# Designing a minibinder against the ribonuclease P protein

The starting design is a 92-residue helical minibinder that lays its third and fourth helices against the protein component of ribonuclease P from Alphaproteobacteria. All structures and binding effects described here come from computation, not experiment.

Target: MPARPPRLKQRREFQRVAAKGQRAARPGLVLQALPAPGQPLRVGFTTTKKLGNAVTRNRARRRLREAARLLLGDGRTAGFNLVLIGRDATATRDFETLLGDLRGALRQAGVSPAQRVAEPVR

Starting binder: DDWEKYKNLTAESARKELRKYRNILRSLDFEGDEEAEEIIESAFEDIEDTAYNYIMLPDDDPEKEDEKEDFIEGIKEFKLLVKAFKESLKRR

Structure prediction before any mutation:
Amino acid sequence: MPARPPRLKQRREFQRVAAKGQRAARPGLVLQALPAPGQPLRVGFTTTKKLGNAVTRNRARRRLREAARLLLGDGRTAGFNLVLIGRDATATRDFETLLGDLRGALRQAGVSPAQRVAEPVR
Amino acid sequence: DDWEKYKNLTAESARKELRKYRNILRSLDFEGDEEAEEIIESAFEDIEDTAYNYIMLPDDDPEKEDEKEDFIEGIKEFKLLVKAFKESLKRR
């Protein structure tokens, strides 16, 4: 079962990702990605300030957390600080389409799994 | 009253509340009910993410009020789900 990614916890980390990270915008989310070589993957989840009410914003975050768990939770991705930002469509978009948005945003931002293992010669 | 309790939320008190609800989550015995565990853990993550967002925003950022609303809503939902789970155990 995929694990939930570790979180960004400090203002300076969030601000650095926002200021210097690669940005990839999709209908279902915005991704900001900053390389953090030698460090584990860390993820923050937020929404734009115009996204509905508290219930809707929490739903958008839940859907982004689940998408991140499925695509990033196998431990194969490291060396990045990520921020996933919910948009109008995040709370209601078809979930498989939302997964596609995140997959595409990750590719666009250069976030890929570390090379795990080449096929063994033996 | 939850609104009165959080009227003067600060970064420090948000951290204290986050620890409180994390400890409550960790104290629960789900008795193999994987669905209840997933739902309640997800509700806790609402508290966790909104607490970190609140703490990370500058004090004069108007978005702090939105994060505070989301934090309070997350706490409310988590408490209802824990209560419902404990009631469901009495019927088993």
């Amino acid at each position: 079962m995929p694990a939930r990614p570790p979180r960004l916890k400090q203002r300076r980390e969030f601000q650095r990702v926002a200021a210097k990270g690669q940005r990839a915008a999709r209908p279902g989310l915005v991704l900001q990605a900053l390389p953090a070589p030698g460090q584990p993957l860390r993820v923050g989840f937020t929404t734009t300030k115009k996204l509905g009410n508290a219930v809707t914003r929490n739903r958008a975050r839940r859907r982004l957390r689940e998408a991140a768990r499925l695509l990033l939770g196998d431990g194969r991705t490291a060396g990045f600080n990520l921020v996933l930002i919910g948009r109008d469509a995040t709370a209601t978009r078809d979930f498989e389409t939302l997964l596609g948005d995140l997959r595409g945003a990750l590719r666009q931002a250069g976030v890929s799994p570390a090379q795990r293992v080449a096929e063994p010669v033996r | 009253d939850d609104w009165e309790k959080y009227k003067n939320l600060t970064a420090e008190s948000a951290r204290k509340e986050l620890r409180k609800y994390r400890n409550i989550l960790r104290s629960l015995d789900f008795e193999g009910d994987e669905e209840a565990e997933e739902i309640i853990e997800s509700a806790f993550e609402d508290i966790e993410d909104t607490a970190y967002n609140y703490i990370m925003l500058p004090d004069d950022d108007p978005e702090k009020e939105d994060e505070k609303e989301d934090f309070i809503e997350g706490i409310k939902e988590f408490k209802l789900l824990v209560k419902a789970f404990k009631e469901s155990l009495k019927r088993r």

On binder helix 3, E45, D46 and D49 form salt bridges with a cluster of target arginines: R4, R7, R62 and R65. Further along, binder N53 hydrogen-bonds to the strand backbone at target F45, and binder M56 rests against target R11 and F14. Helix 4 follows a target helix, with binder D70 bridging its R57 and R61. Every swap below is made in the binder.

## Trial 1: E45D + K64Y

Compared with the starting design, E45D + K64Y produces looser predicted binding. Binder E45 pairs with target R4, R7 and R65, while binder K64 sits near the like charge of target R11. Aspartate may be too short for the arginine cluster, but the variant has no reliable pose, and either swap could be responsible.

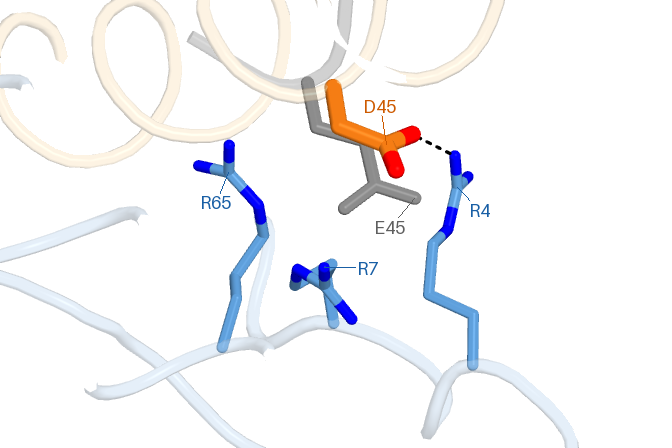
The E45D swap near target R4, R7 and R65, with the old side chain gray, the new one orange and target residues blue. The close-ups each come from a single predicted structure, whose polar contacts are dashed; the description keeps to bonds found in a majority of the models.

## Trial 2: S42D + G74A

With S42D + G74A in place, predicted binding rises. On helix 3, serine 42 only grazes target R62 and R65, whereas aspartate forms salt bridges with both. Binder D46 shifts from target R62 toward R61. A74 makes no lasting contact, though alanine generally steadies a helix better than glycine, so both swaps may contribute. This variant becomes the best design so far.

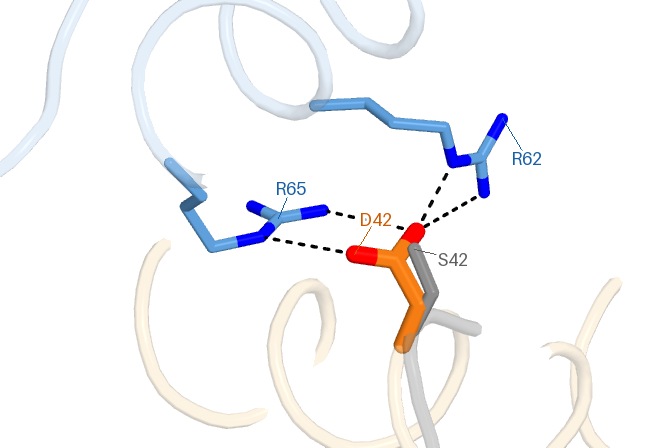
S42D beside target R62 and R65.

## Trial 3: E45R + N53D

Given E45R + N53D, the model expects greatly diminished binding, and it finds no dependable pose. Arginine 45 brings positive charge to a position that faces three target arginines. Aspartate 53 lacks the amide hydrogen that asparagine can donate to the backbone of target F45. Either change could plausibly disrupt the interface.

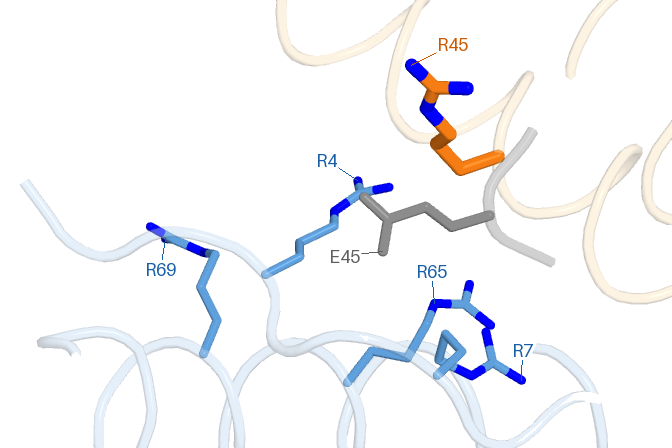
E45R with target R4, R7, R65 and R69.

## Trial 4: R15H + D42W

According to the prediction, the R15H + D42W variant binds worse than the best design so far. On helix 2, histidine loses the hydrogen bond from binder R15 to the backbone of target K9. Tryptophan 42 lies against target R62 and E66 but forms no salt bridges, and binder D46 loses its links to target N58 and R61. The added bulk apparently fails to repay these polar losses.

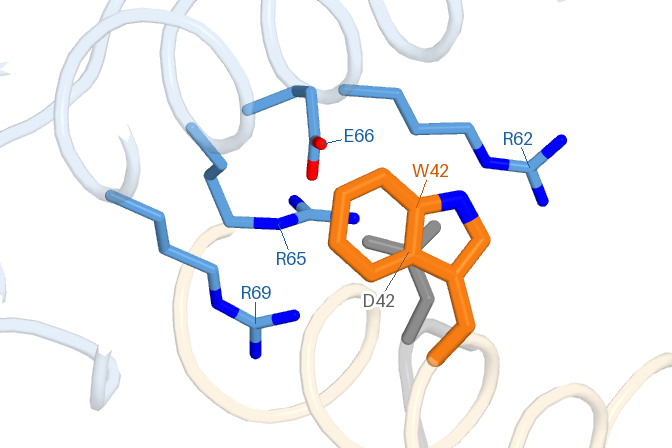
D42W among target R62, R65, E66 and R69.

## Trial 5: Y52E + E77H

For binding to the target, Y52E + E77H is predicted to be detrimental. The ring of binder Y52 covers target R7, K9 and F14, while glutamate keeps only K9. On helix 4, histidine 77 hydrogen-bonds to target R62 where glutamate formed a salt bridge. Less buried surface and a lost charge pair could each explain the decline.

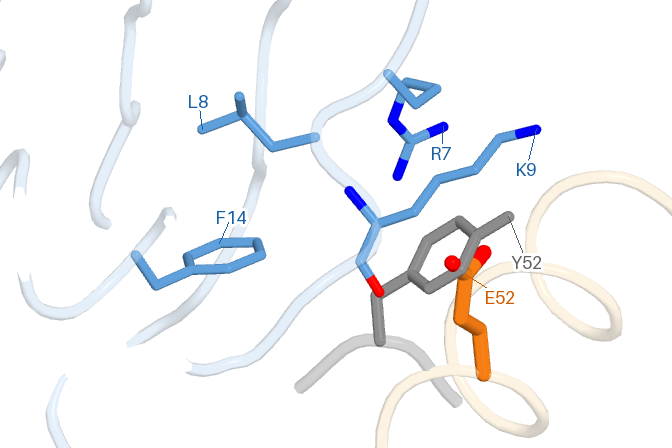
Y52E near target R7, L8, K9 and F14.

## Trial 6: E45Q + E48F

The computed verdict on E45Q + E48F is a large loss, with no trustworthy pose. Glutamine matches the length of binder E45 but cannot form its salt bridges. Phenylalanine removes a second acid from helix 3, one that only brushes target R7. Losing two negative charges beside these arginines is a likely cause.

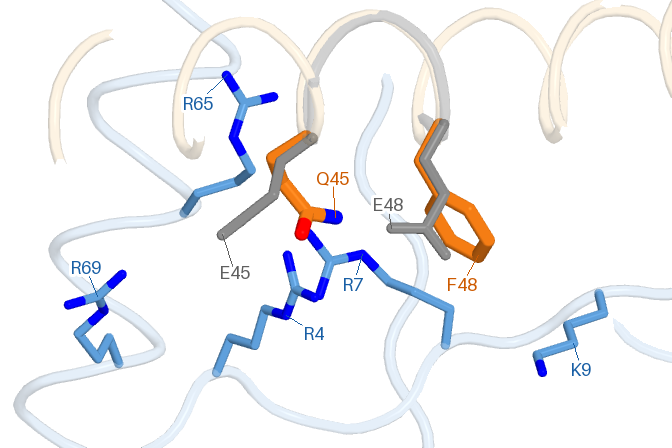
E45Q + E48F laid onto the earlier design's pose, with target R4, R7, K9, R65 and R69.

## Trial 7: E48R + Y52V

Compared with the best design so far, E48R + Y52V produces much looser predicted binding. The model cannot place this variant with confidence. Arginine 48 may repel target R7, while valine 52 is probably too short to cover target K9 and F14 as tyrosine does.

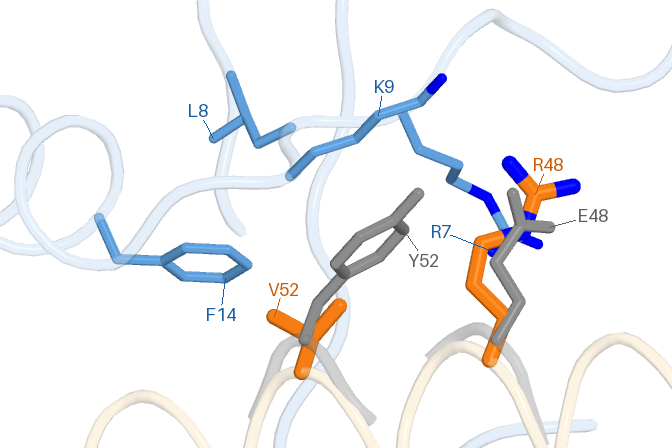
Y52V + E48R near target R7, L8, K9 and F14.

## Trial 8: E45W + D70E

With E45W + D70E in place, predicted binding falls. Tryptophan 45 still lies against target R4 and R65 but gives up all three salt bridges, again suggesting that this position needs glutamate. Glutamate 70 retains the bridges to target R57 and R61, yet nearby binder E69 and E73 lose contact with target A54, so the longer side chain may also carry a cost.

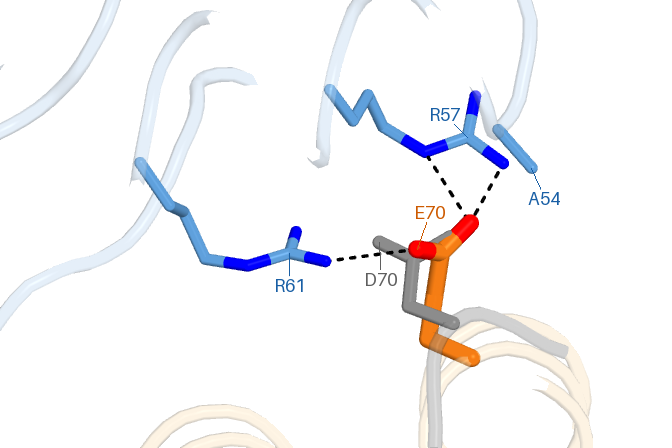
D70E beside target A54, R57 and R61.

## Trial 9: N53K + L57F

Given N53K + L57F, the model expects diminished binding. Lysine 53 loses the hydrogen bond to the backbone of target F45 and only skims the strand. In the loop after helix 3, phenylalanine 57 leans on target R11, but the backbone hydrogen bonds from binder positions 55 and 57 to that residue disappear. A new salt bridge between binder D61 and target R11 seems insufficient compensation.

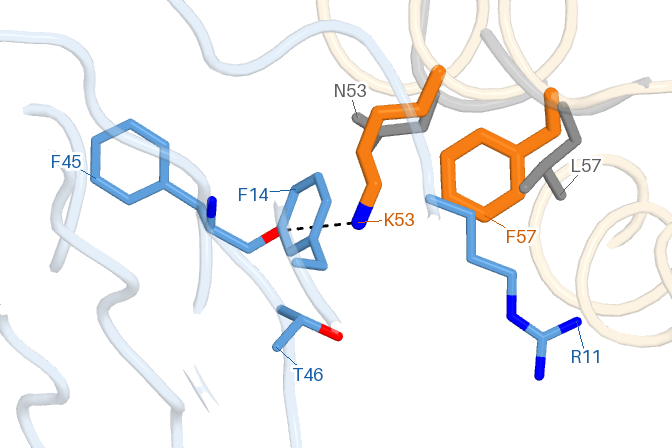
N53K + L57F with target R11, F14, F45 and T46, the old binder laid onto the new pose.

## Trial 10: M56I + P58D

According to the prediction, the M56I + P58D variant binds better than the best design so far. At the end of helix 3, isoleucine 56 keeps methionine's contact with target F14, adds contact with target R11 and bonds to it through the backbone. In the adjoining loop, aspartate 58 forms a salt bridge with that same arginine, which proline hardly reached. Binder K64 also no longer crowds target R11 with like charge. Both swaps are carried forward.

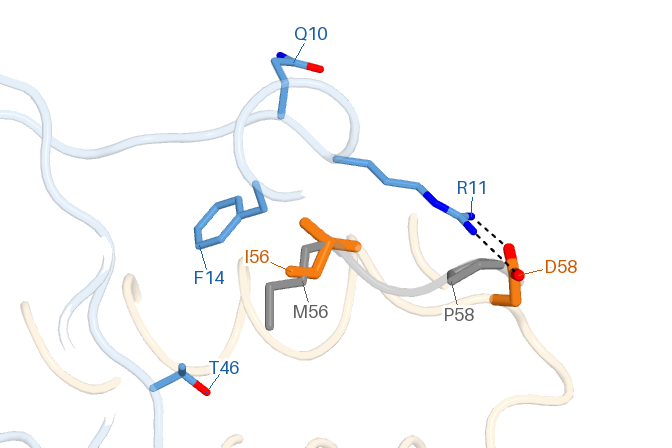
M56I + P58D near target Q10, R11, F14 and T46.

## Trial 11: E48A + Y52E

For binding to the target, E48A + Y52E is predicted to be strongly detrimental. Alanine 48 loses a faint contact with target R7, and glutamate 52 scarcely reaches target K9. Binder D49 and N53 also lose packing against the target strand. Even beside a lysine, position 52 seems better served by nonpolar surface than by an acid, although E48A may share the blame.

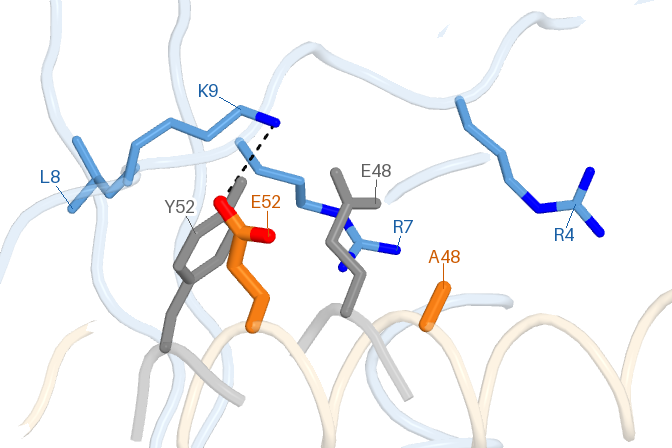
Y52E + E48A near target R4, R7, L8 and K9.

## Trial 12: E38Y + E67R

The computed verdict on E38Y + E67R is a gain. On helix 3, tyrosine 38 removes a like-charge encounter with target E66 and lies against target M1 and R69. On helix 4, glutamate 67 merely grazed target T46, whereas arginine hydrogen-bonds to target T47, including its backbone. These contacts apparently outweigh placing a positive charge near target R57. The pair joins the best design so far.

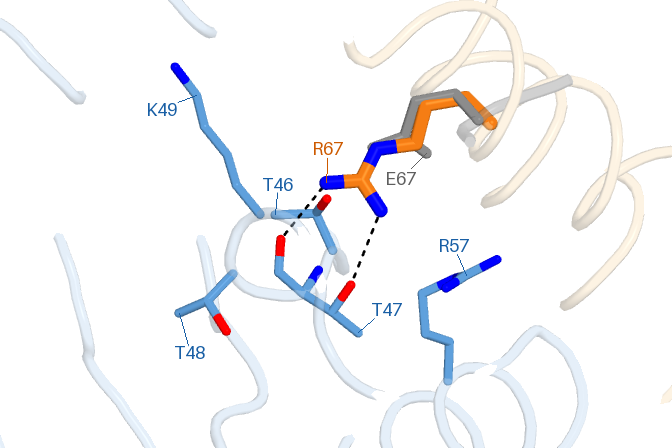
E67R with target T46, T47, T48, K49 and R57.

## Trial 13: Y38E + N53E

Compared with the best design so far, Y38E + N53E produces much looser predicted binding. Restoring glutamate 38 removes the contacts with target M1 and R69. Glutamate 53 gains a salt bridge with target R61, which binder D46 loses, but gives up the hydrogen bond to the backbone of target F45. As with the aspartate and lysine variants, the missing amide is a reasonable suspect.

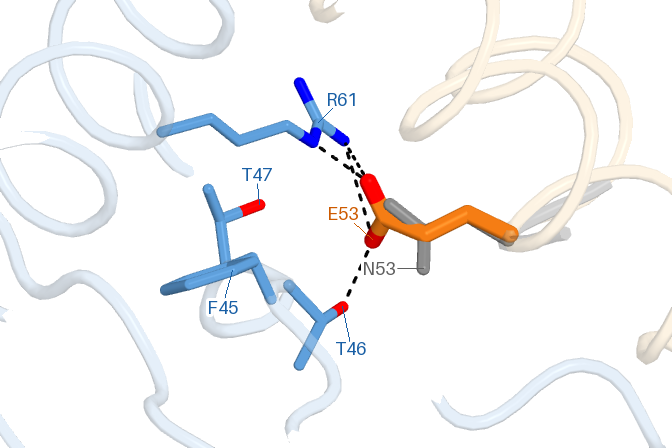
N53E beside target F45, T46, T47 and R61.

## Trial 14: Y38E + D42N

With Y38E + D42N in place, predicted binding stays about level, and the best design so far is retained. Asparagine 42 loses the salt bridge to target R65, but glutamate 38 now pairs with target R69 and binder E41 with target R4. The surrounding acids seem able to compensate. Because Y38E is tolerated here, N53E looks the likelier cause of the previous loss.

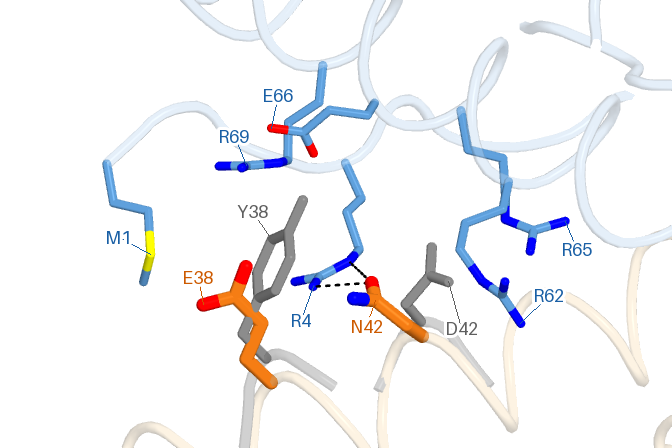
Y38E + D42N with target M1, R4, R62, R65, E66 and R69.

## Trial 15: A11S + D46S

Given A11S + D46S, the model expects improved binding. Binder position 11, on helix 2, makes no sustained contact before or after. Serine 46 trades salt bridges with target R61 and R65 and a hydrogen bond to target N58 for a hydrogen bond to R65, while binder Y38 gains contact with target R4. These contacts do not readily explain the gain, though a smaller, neutral residue might ease crowding among the binder's acids. Both swaps are kept.

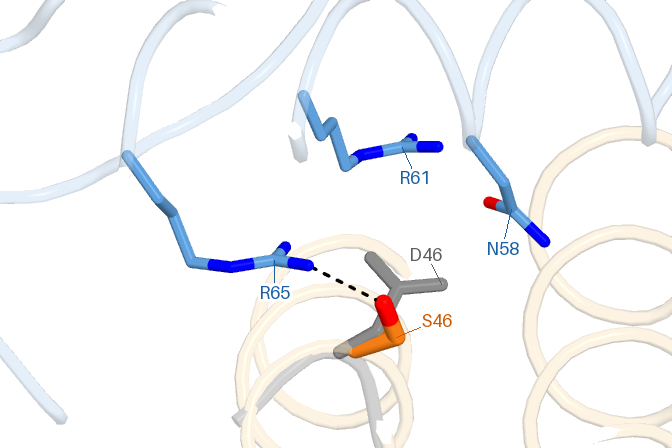
D46S near target N58, R61 and R65.

## Trial 16: L28F + Y52M

According to the prediction, the L28F + Y52M variant binds much like the best design so far, which stays unchanged. Binder loop position 28 has no regular contact with the target in either form. Methionine 52 preserves the contact with target K9 and also reaches target F14. Set beside the valine and glutamate variants, this suggests that a long, largely nonpolar side chain matters more than the ring itself.

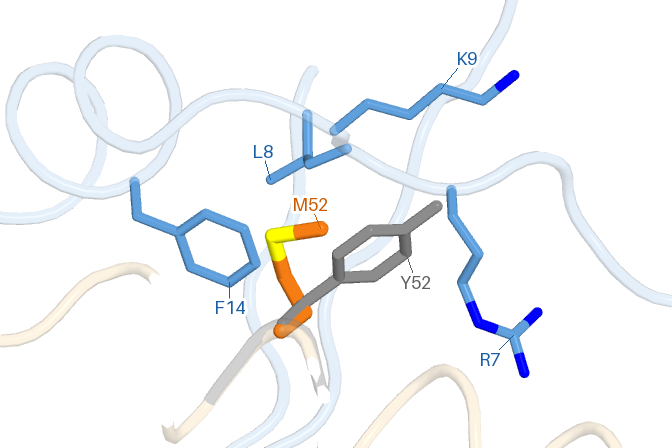
Y52M beside target R7, L8, K9 and F14.

## Trial 17: D49Y + D70V

For binding to the target, D49Y + D70V is predicted to be severely detrimental, and no credible pose emerges. Binder D49 bridges target R7 and R65 from helix 3, while binder D70 bridges target R57 and R61 from helix 4. Neither replacement is charged, so the pair probably removes an anchor from each helix.

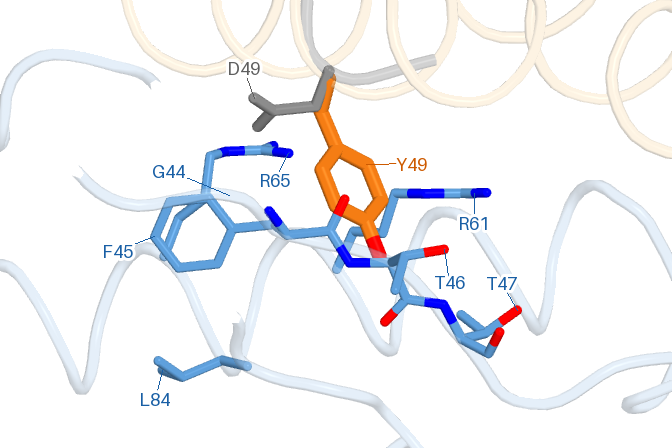
D49Y laid onto the earlier design's pose, with target G44, F45, T46, T47, R61, R65 and L84.

## What this target wants from a binder

The best design overall comes from trial 15 and carries A11S, E38Y, S42D, D46S, M56I, P58D, E67R and G74A. It is predicted to bind far better than the starting design, with a confidently modelled interface.

Final binder: DDWEKYKNLTSESARKELRKYRNILRSLDFEGDEEAEYIIEDAFESIEDTAYNYIILDDDDPEKEDRKEDFIEAIKEFKLLVKAFKESLKRR

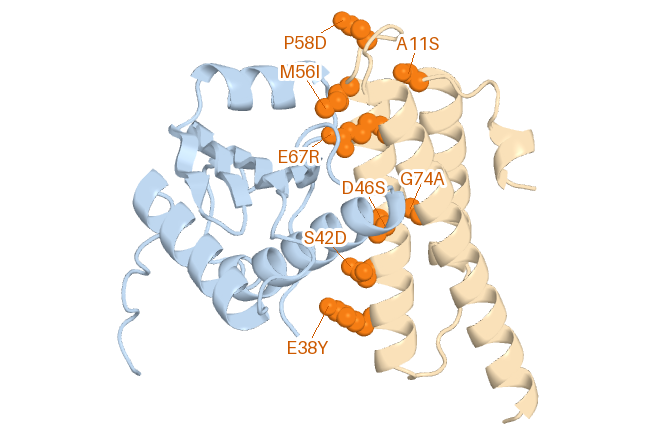
The final complex, with the target pale blue, the binder pale orange and side chains that differ from the start as orange spheres.

Because every trial pairs two swaps, the preferences of single positions remain inferences. The predictions favor a core of binder acids facing the target's arginines: E45 and D49 toward target R4, R7 and R65, D70 toward target R57 and R61, and D58 toward target R11. Binder positions 38 and 42 appear more adaptable, and serine serves well at 46.

Along the target strand, the predictions favor hydrogen-bond donors, with binder N53 at target F45 and binder R67 at target T47. Near target K9, R11 and F14, they favor nonpolar surface, supplied by tyrosine or methionine at binder position 52 and isoleucine at 56.

The changes to avoid are those that accompany predicted losses: replacing binder E45 or E48, stripping the charges from D49 and D70, putting a charged residue at 53, or placing a short or acidic one at 52. Although the target is strongly basic, the predictions reward well-placed acids rather than negative charge everywhere.